# Designing a minibinder against a Paenibacillaceae Asp/Glu/hydantoin racemase

A binder at this site must meet two kinds of chemistry at once. An exposed strand offers backbone hydrogen bonds, while the neighbouring helices mix aromatic and aliphatic side chains with charged ones that are costly to take out of water. The target is an Asp/Glu/hydantoin racemase from Paenibacillaceae, possibly a single domain of it, and the binder has 63 residues. All structures here, and all gains, losses and unchanged outcomes, are computed rather than measured.

Target sequence: MKLKIACLHAHESNIAYIDGLRVPDGLSWAHYVDPGLIARMGADESFTEDHARAHVVRQLEWMAKAGADAILITCTNYIALLDESQLAVKLPILKIDEPFFEEICRRTGPQALLFTNPATVAGTMSRLYDYAERGNRGRPQIETVVLPEAFGLIMRGEKGAYQDVVQAELDRLLDAEPARPVSVAQLSMVDAAEQAEAARGVTIGHPLRPLASVVEALARELGGR

Starting binder: MKIYGNVLESDVEKILAELDAEILSRVEYDGEIFVYVKIETDDIEDYHKLVDLSDPDSLFEIQ

Co-folded model of the target and the binder:
């Protein structure tokens, strides 16, 4: 193996999404899970935000010492806590939602962004707009579309019904405005998005495809020159 | 599946008592001693038990 990317997850369920990415030969993953940080922030009044920021730095430096060519952070709470200026490590750091946000920001005109979990909308939109501002770009024109009925299905473990509802809404959006770009905001929606793409012969945005492209580009840069 | 944990030395006795864990190494970081342990298992509940026995500052690797 020529290249290793160390992933920092808050929950082990995210490992499968990363393992499922199509990556170049000679690239391997090392999956690290830190399940305690967010729970401690919620439960321990003596554990401050400064403690949490230092904790994230410590974990990344530990992962780097174990041998990695790059780091991927899949938890947005960890991304929000990270101050890269405090890192001694000099590795590329990939943040799971930024390739997706870059794809959104490259488009002009109105676009739709579909959610099923209402609790994630405000945070995702805030991070997207912050990302656009850091790139000296105007705010993308986003219609947020929320399917709270679908959220109940996934919470009950009804994955097949969940995917059917998401795909049906993608079909409705595309039928109404065939030229308007549509994206799904959540990893749980990617399978439905890909099924709708295959059925309709269009591209539907989702977080994993642009992530895979960035990983491939990084692997070429680090391994090929 | 292989599960590795970077756990506090003070938790190691509990972990060895409850899980079939192997000590691989020790390292000092910021005044604390961390012990790298390995569990080889087909049961994700061994991972959850390792987490429950460990300090919140612990980091785990799952292969």
């Amino acid at each position: 193996m020529k290249l290793k990317i160390a992933c920092l997850h808050a929950h082990e369920s995210n490992i499968a999404y990363i393992d499922g990415l199509r990556v170049p030969d000679g690239l391997s993953w090392a999956h690290y899970v830190d399940p305690g940080l967010i729970a401690r922030m919620g439960a321990d009044e003596s554990f401050t935000e400064d403690h949490a920021r230092a904790h994230v730095v410590r974990q990344l430096e530990w992962m780097a010492k174990a041998g990695a060519d790059a780091i991927l952070i899949t938890c947005t709470n960890y991304i929000a806590l990270l101050d890269e200026s405090q890192l001694a490590v000099k590795l590329p750091i990939l943040k799971i939602d930024e390739p997706f946000f870059e794809e959104i920001c490259r488009r002009t005109g109105p676009q739709a962004l579909l959610f099923t979990n209402p609790a994630t909308v405000a945070g995702t939109m805030s991070r997207l707009y912050d990302y656009a501002e850091r790139g000296n770009r105007g705010r993308p024109q986003i219609e947020t579309v929320v399917l709270p009925e679908a959220f109940g299905l996934i919470m009950r473990g009804e994955k097949g019904a969940y995917q059917d509802v998401v795909q049906a809404e993608l079909d409705r959006l595309l039928d109404a405005e065939p030229a308007r770009p549509v994206s799904v905001a959540q990893l749980s929606m990617v399978d439905a998005a890909e099924q709708a793409e295959a059925a309709r012969g269009v591209t539907i945005g989702h977080p994993l495809r642009p992530l895979a492209s960035v990983v491939e580009a990084l692997a070429r840069e680090l391994g090929g020159r | 599946m292989k599960i590795y944990g970077n756990v506090l030395e003070s938790d190691v006795e509990k972990i060895l008592a409850e899980l079939d864990a192997e000590i691989l190494s020790r390292v000092e970081y910021d005044g604390e001693i961390f012990v790298y342990v390995k569990i080889e298992t087909d049961d994700i509940e061994d991972y959850h038990k390792l987490v429950d026995l460990s300090d919140p500052d612990s980091l785990f690797e799952i292969q």

In the starting model, binder strand 4 pairs with the target strand through backbone hydrogen bonds, F60 to target V33 and I62 to target H31. Binder strands 1 and 2 face target W62 and R58, and binder helix 2 meets target E12 and P35. Each step changes the binder and is compared with the working design, the best one up to that point.

## Strand 4 and its approach

Step 1, D57->S + L59->M, is predicted to leave binding about the same. In the binder loop, D57 forms a salt bridge with target R40 and contacts target H55 and Q59; serine gives up the bridge and only grazes the other two. On strand 4, methionine keeps leucine's packing against target Y32, Q59, W62 and M63 but loses target D34. The salt bridge appears dispensable in this pairing, and the starting design stays in place.

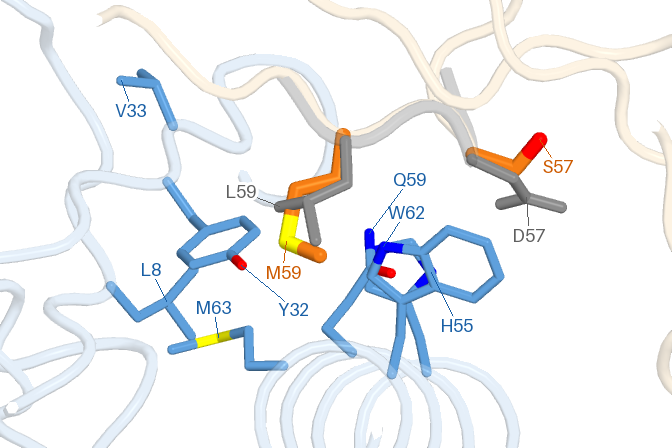
L59->M and D57->S near target Y32, H55, Q59, W62 and M63, with old side chains gray, new ones orange and target residues blue. Dashes in these pictures mark polar contacts in a single prediction; only those that persist from model to model count as bonds in the text.

In step 2, S58->M is predicted to impair binding severely. This loop serine has only marginal contact with target D34 and Q59, yet with methionine the binder cannot be placed reliably. A small polar residue may help shape the loop leading into strand 4. The change is dropped.

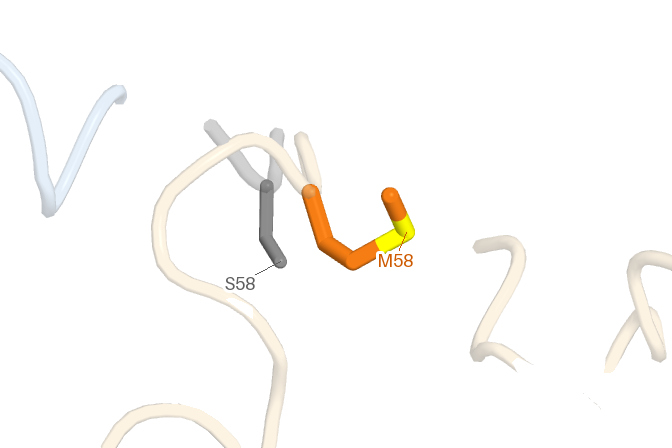
S58->M, with no target residue close enough to be drawn.

Step 3 combines N6->Q + F60->H and is predicted to bind far worse. Binder N6, on strand 1, lies against target W62, and F60 covers target P35 in addition to pairing with the target strand. The variant yields no dependable complex. Histidine may be too polar a cover for proline, but the two changes are not separated here, and neither is kept.

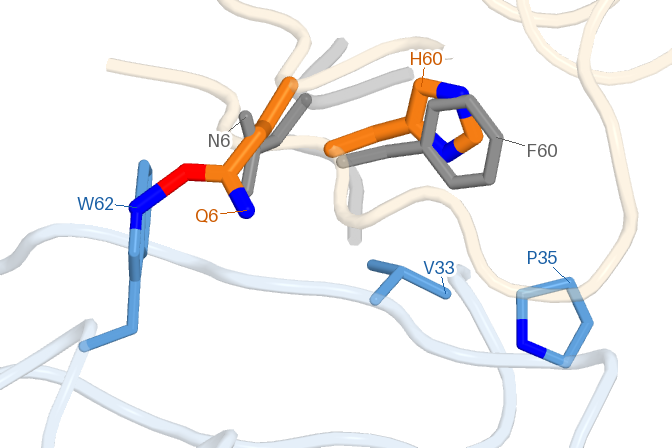
F60->H and N6->Q beside target V33, P35 and W62.

## The face around target W62

Y29->R, in step 4, is predicted to improve binding. The tyrosine on binder strand 2 packs against target R58, whereas the arginine merely brushes target W62. These contacts do not explain the gain. The variant becomes the working design.

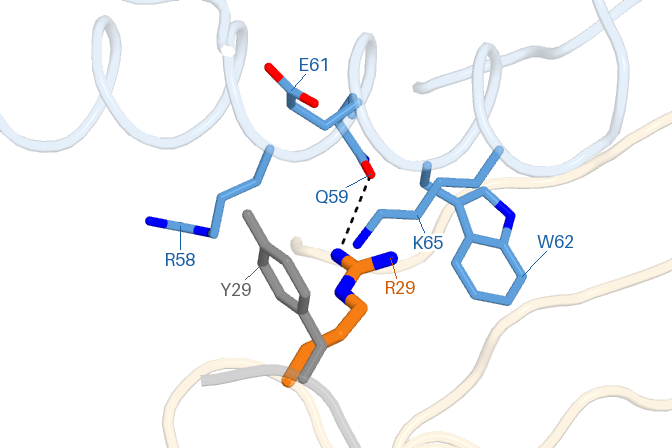
Y29->R near target R58, Q59, W62 and K65.

Step 5 makes N6->Q alone, which is predicted to impair binding. In the working design, binder N6 scarcely reaches target W62. The longer glutamine does pack against it, while binder D57 loses contact with target H55. Reaching the ring is evidently not enough, perhaps because an amide is poorly suited to its nonpolar face. The asparagine stays.

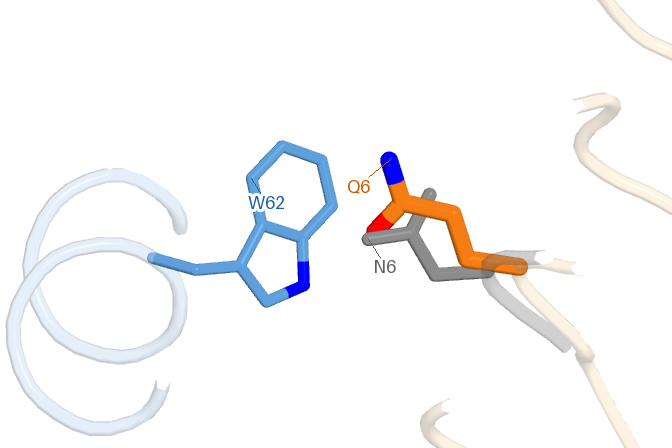
N6->Q next to target W62.

With N6->L + L59->F in step 6, the binder is predicted to bind far better. Leucine at position 6 packs against target W62. Phenylalanine at 59 retains the contacts with target Y32, D34, Q59 and W62 and also reaches target L8, V33 and M63, while binder R29 now rests against target R58. The ring probably fills the hydrophobic space between target strand and helix more completely, although neither change can be credited alone. Both enter the working design.

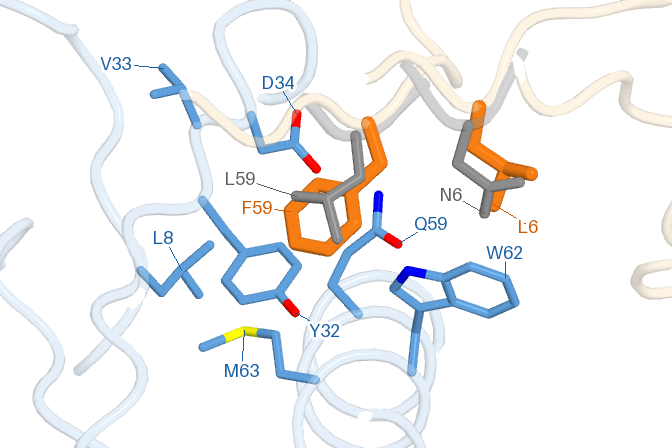
L59->F and N6->L among target L8, Y32, V33, W62 and M63.

## The flanks of the paired strands

In step 7, P56->D is predicted to have little effect on binding. The loop proline packs against target G36 and R40. Aspartate keeps only the G36 contact and forms no salt bridge with the arginine, while binder D30 gains packing against target R58. A nearby opposite charge does not guarantee an ion pair. Proline is retained.

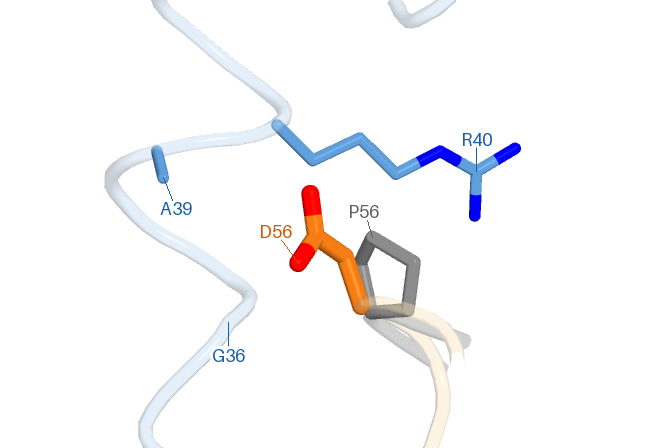
P56->D beside target G36, A39 and R40.

Step 8, V27->I + E61->D, is predicted to impair binding sharply. Binder V27, on strand 2, packs against target W62, and binder E61, on strand 4, against target Y32. The variant's position on the target is uncertain. Isoleucine might crowd the tryptophan, or aspartate, which is shorter and a poor strand former, might weaken the pairing. Both conservative-looking changes are discarded.

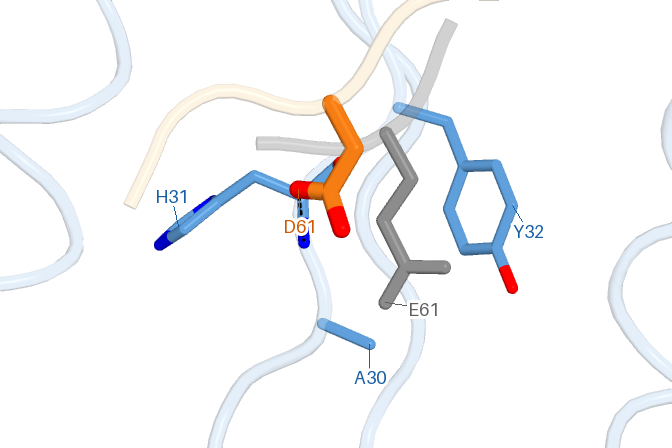
E61->D near target A30, H31 and Y32.

For L6->Y + E61->R, in step 9, predicted binding is essentially unchanged. Tyrosine still lies against target W62 and arginine against target Y32, suggesting that side-chain length matters more than charge at binder position 61. Elsewhere, binder R29 shifts from target R58 to W62, and binder I62 gains target V33 as F59 loses target L8 and V33. The working design stands.

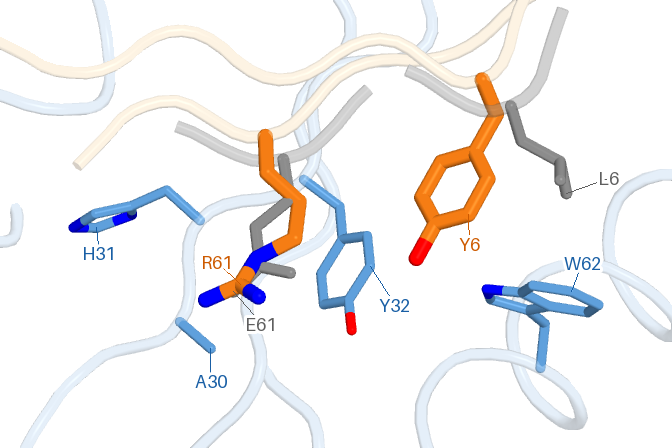
E61->R and L6->Y near target A30, H31, Y32 and W62.

Step 10, I33->E, is predicted to bind about as well as the working design. Neither residue at this position on binder strand 3 touches the target consistently, which probably explains why a new charge is tolerated. It is not carried forward.

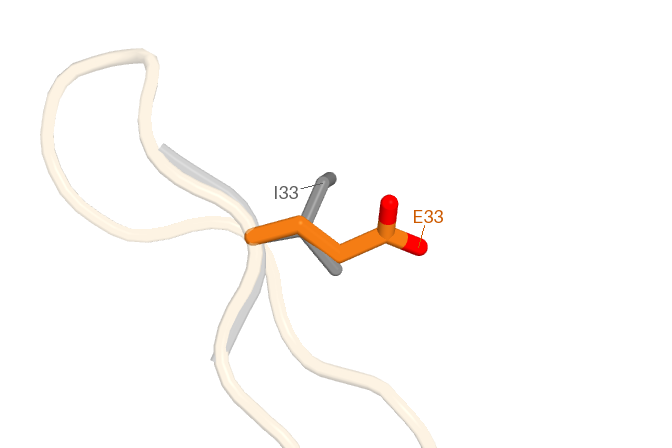
I33->E, with no target residue within drawing range.

## Helix 2, the loops and strand 3

Step 11 pairs H48->S + P56->L and is predicted to bind much worse. H48, on binder helix 2, hydrogen-bonds to target E12, and the shorter serine makes no lasting contact. Leucine at 56 keeps target G36 and R40 and adds A39. Since aspartate was tolerated at 56, the lost hydrogen bond is the likelier cause, though leucine's bulk cannot be excluded. The pair is rejected.

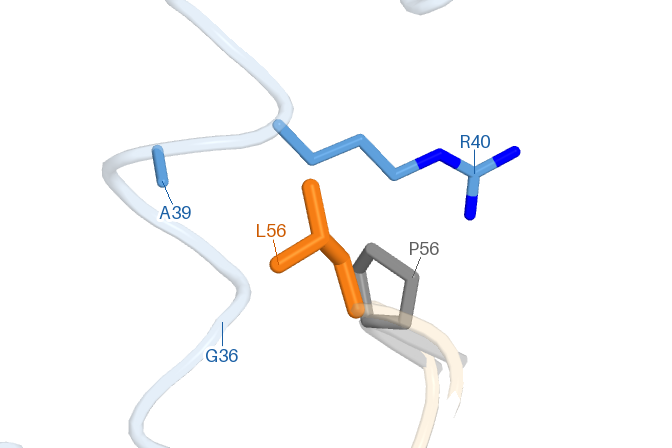
P56->L beside target G36, A39 and R40.

L6->K + Y47->I, in step 12, is predicted to impair binding heavily. Binder L6 packs against target W62, and Y47, on helix 2, spans target E12 and V33. No reliable bound arrangement emerges for the variant. A charge replacing nonpolar packing, the loss of the tyrosine's reach, or both could be responsible. Neither change is adopted.

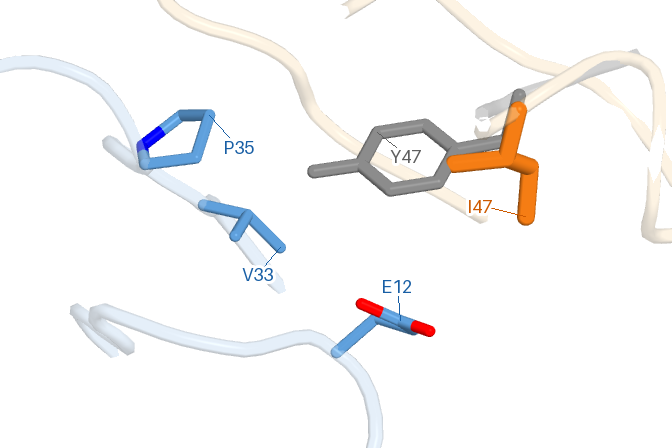
Y47->I near target E12, V33 and P35, with the variant laid onto the earlier design's pose.

In step 13, Y36->F + D57->T is predicted to bind far worse. Binder Y36, on strand 3, lightly touches target W62, and phenylalanine loses that contact. Threonine packs against target R40 without the salt bridge, while binder V27 and R29 lose their packing on target W62 and R58, respectively. Step 1 tolerated loss of the bridge, so threonine's branching or the loosened contacts around the tryptophan may matter more. The working design is kept.

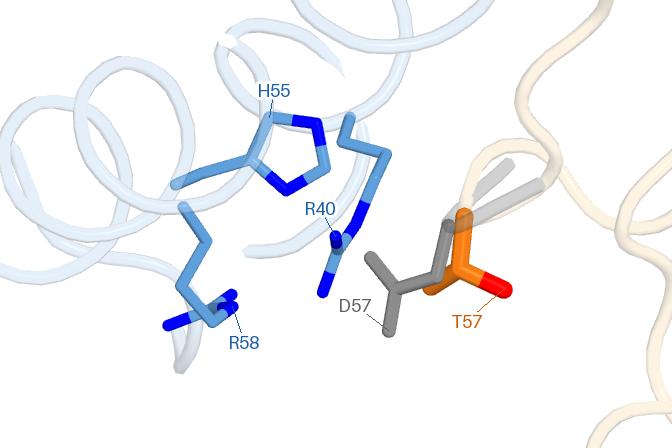
D57->T near target R40, H55 and R58.

Step 14, E45->S, is predicted to make little difference to binding. This position on binder helix 2 has no persistent target contact with either residue, although binder H48 gains packing against target E12. Glutamate remains.

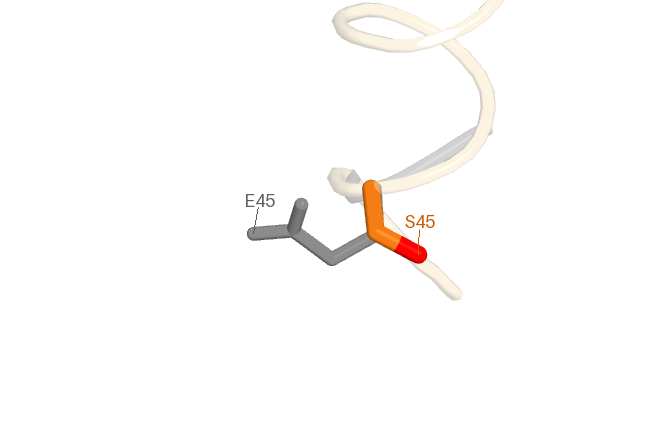
E45->S, with no target residue near enough to appear.

D57->S + S58->P, in step 15, is predicted to impair binding greatly. The model no longer settles on a complex, so the fate of the salt bridge partner, target R40, and of the slight contacts with target D34 and Q59 is unknown. Serine at 57 was tolerated in step 1, on an earlier design, which points to position 58, where methionine was also harmful. Proline may distort the loop. Both changes are set aside.

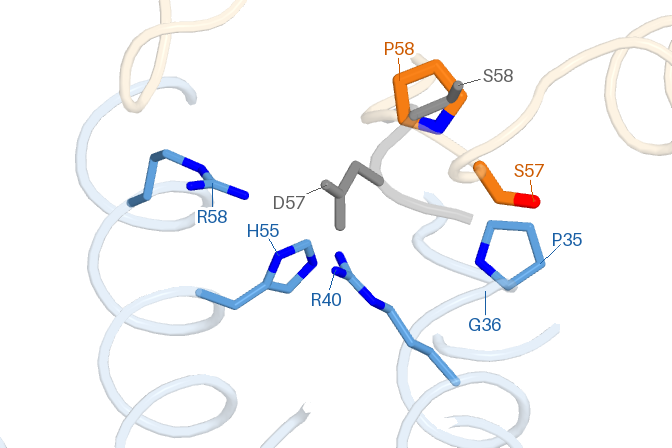
D57->S and S58->P near target P35, G36, R40, H55 and R58, with the variant laid onto the earlier design's pose.

Step 16, D30->N + I44->L, is predicted to improve binding. In a binder loop, asparagine replaces the aspartate's salt bridge to target R58 with packing, and binder R29 no longer presses its like charge against that arginine. On helix 2, leucine packs against target E12, which isoleucine hardly reaches. Reduced repulsion and added packing could each contribute. Both changes are kept.

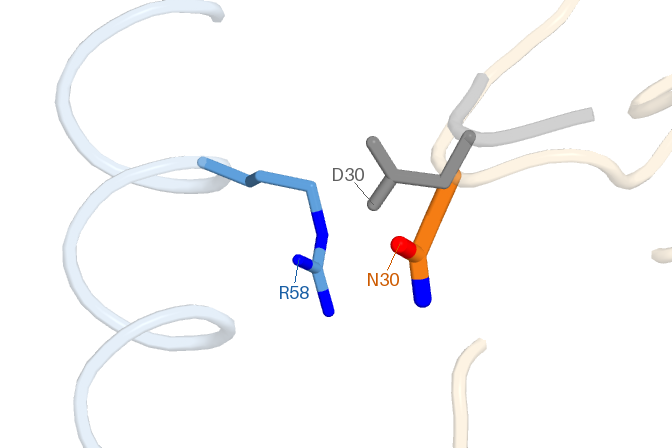
D30->N next to target R58.

## The complete interface

The design from step 16 is the best overall. It carries N6->L + Y29->R + D30->N + I44->L + L59->F and is predicted to bind far better than the start. In its confidently modelled interface, binder R29 hydrogen-bonds to target Q59 and to the backbone of target R58.

Final binder: MKIYGLVLESDVEKILAELDAEILSRVERNGEIFVYVKIETDDLEDYHKLVDLSDPDSFFEIQ

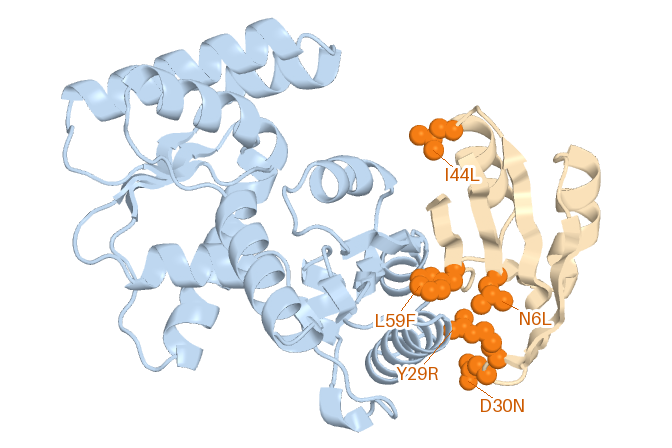
The final complex, with the target pale blue, the binder pale orange and side chains that differ from the start as orange spheres.

The predictions favor a binder that pairs with the target strand through F60 and I62, with those side chains covering target P35 and I15. They favor phenylalanine at binder 59, reaching between target L8, Y32 and M63, together with leucine or possibly tyrosine at 6, joining binder V27 and Y36 against target W62. Binder position 61 appears to accept a long side chain of either charge. Near target R58, the preferred binder residues are arginine at 29 and a neutral amide at 30, while target E12 is best met by binder L44, Y47 and a hydrogen-bonding H48. Several of these preferences rest on paired changes.

The clearest things to avoid in the binder are replacing S58 with a bulky or rigid residue and placing glutamine at 6. Lysine at 6, isoleucine at 27 or 47, phenylalanine at 36, serine at 48, leucine at 56, threonine at 57, histidine at 60 and aspartate at 61 are also suspect, though each appears only within a pair predicted to impair binding.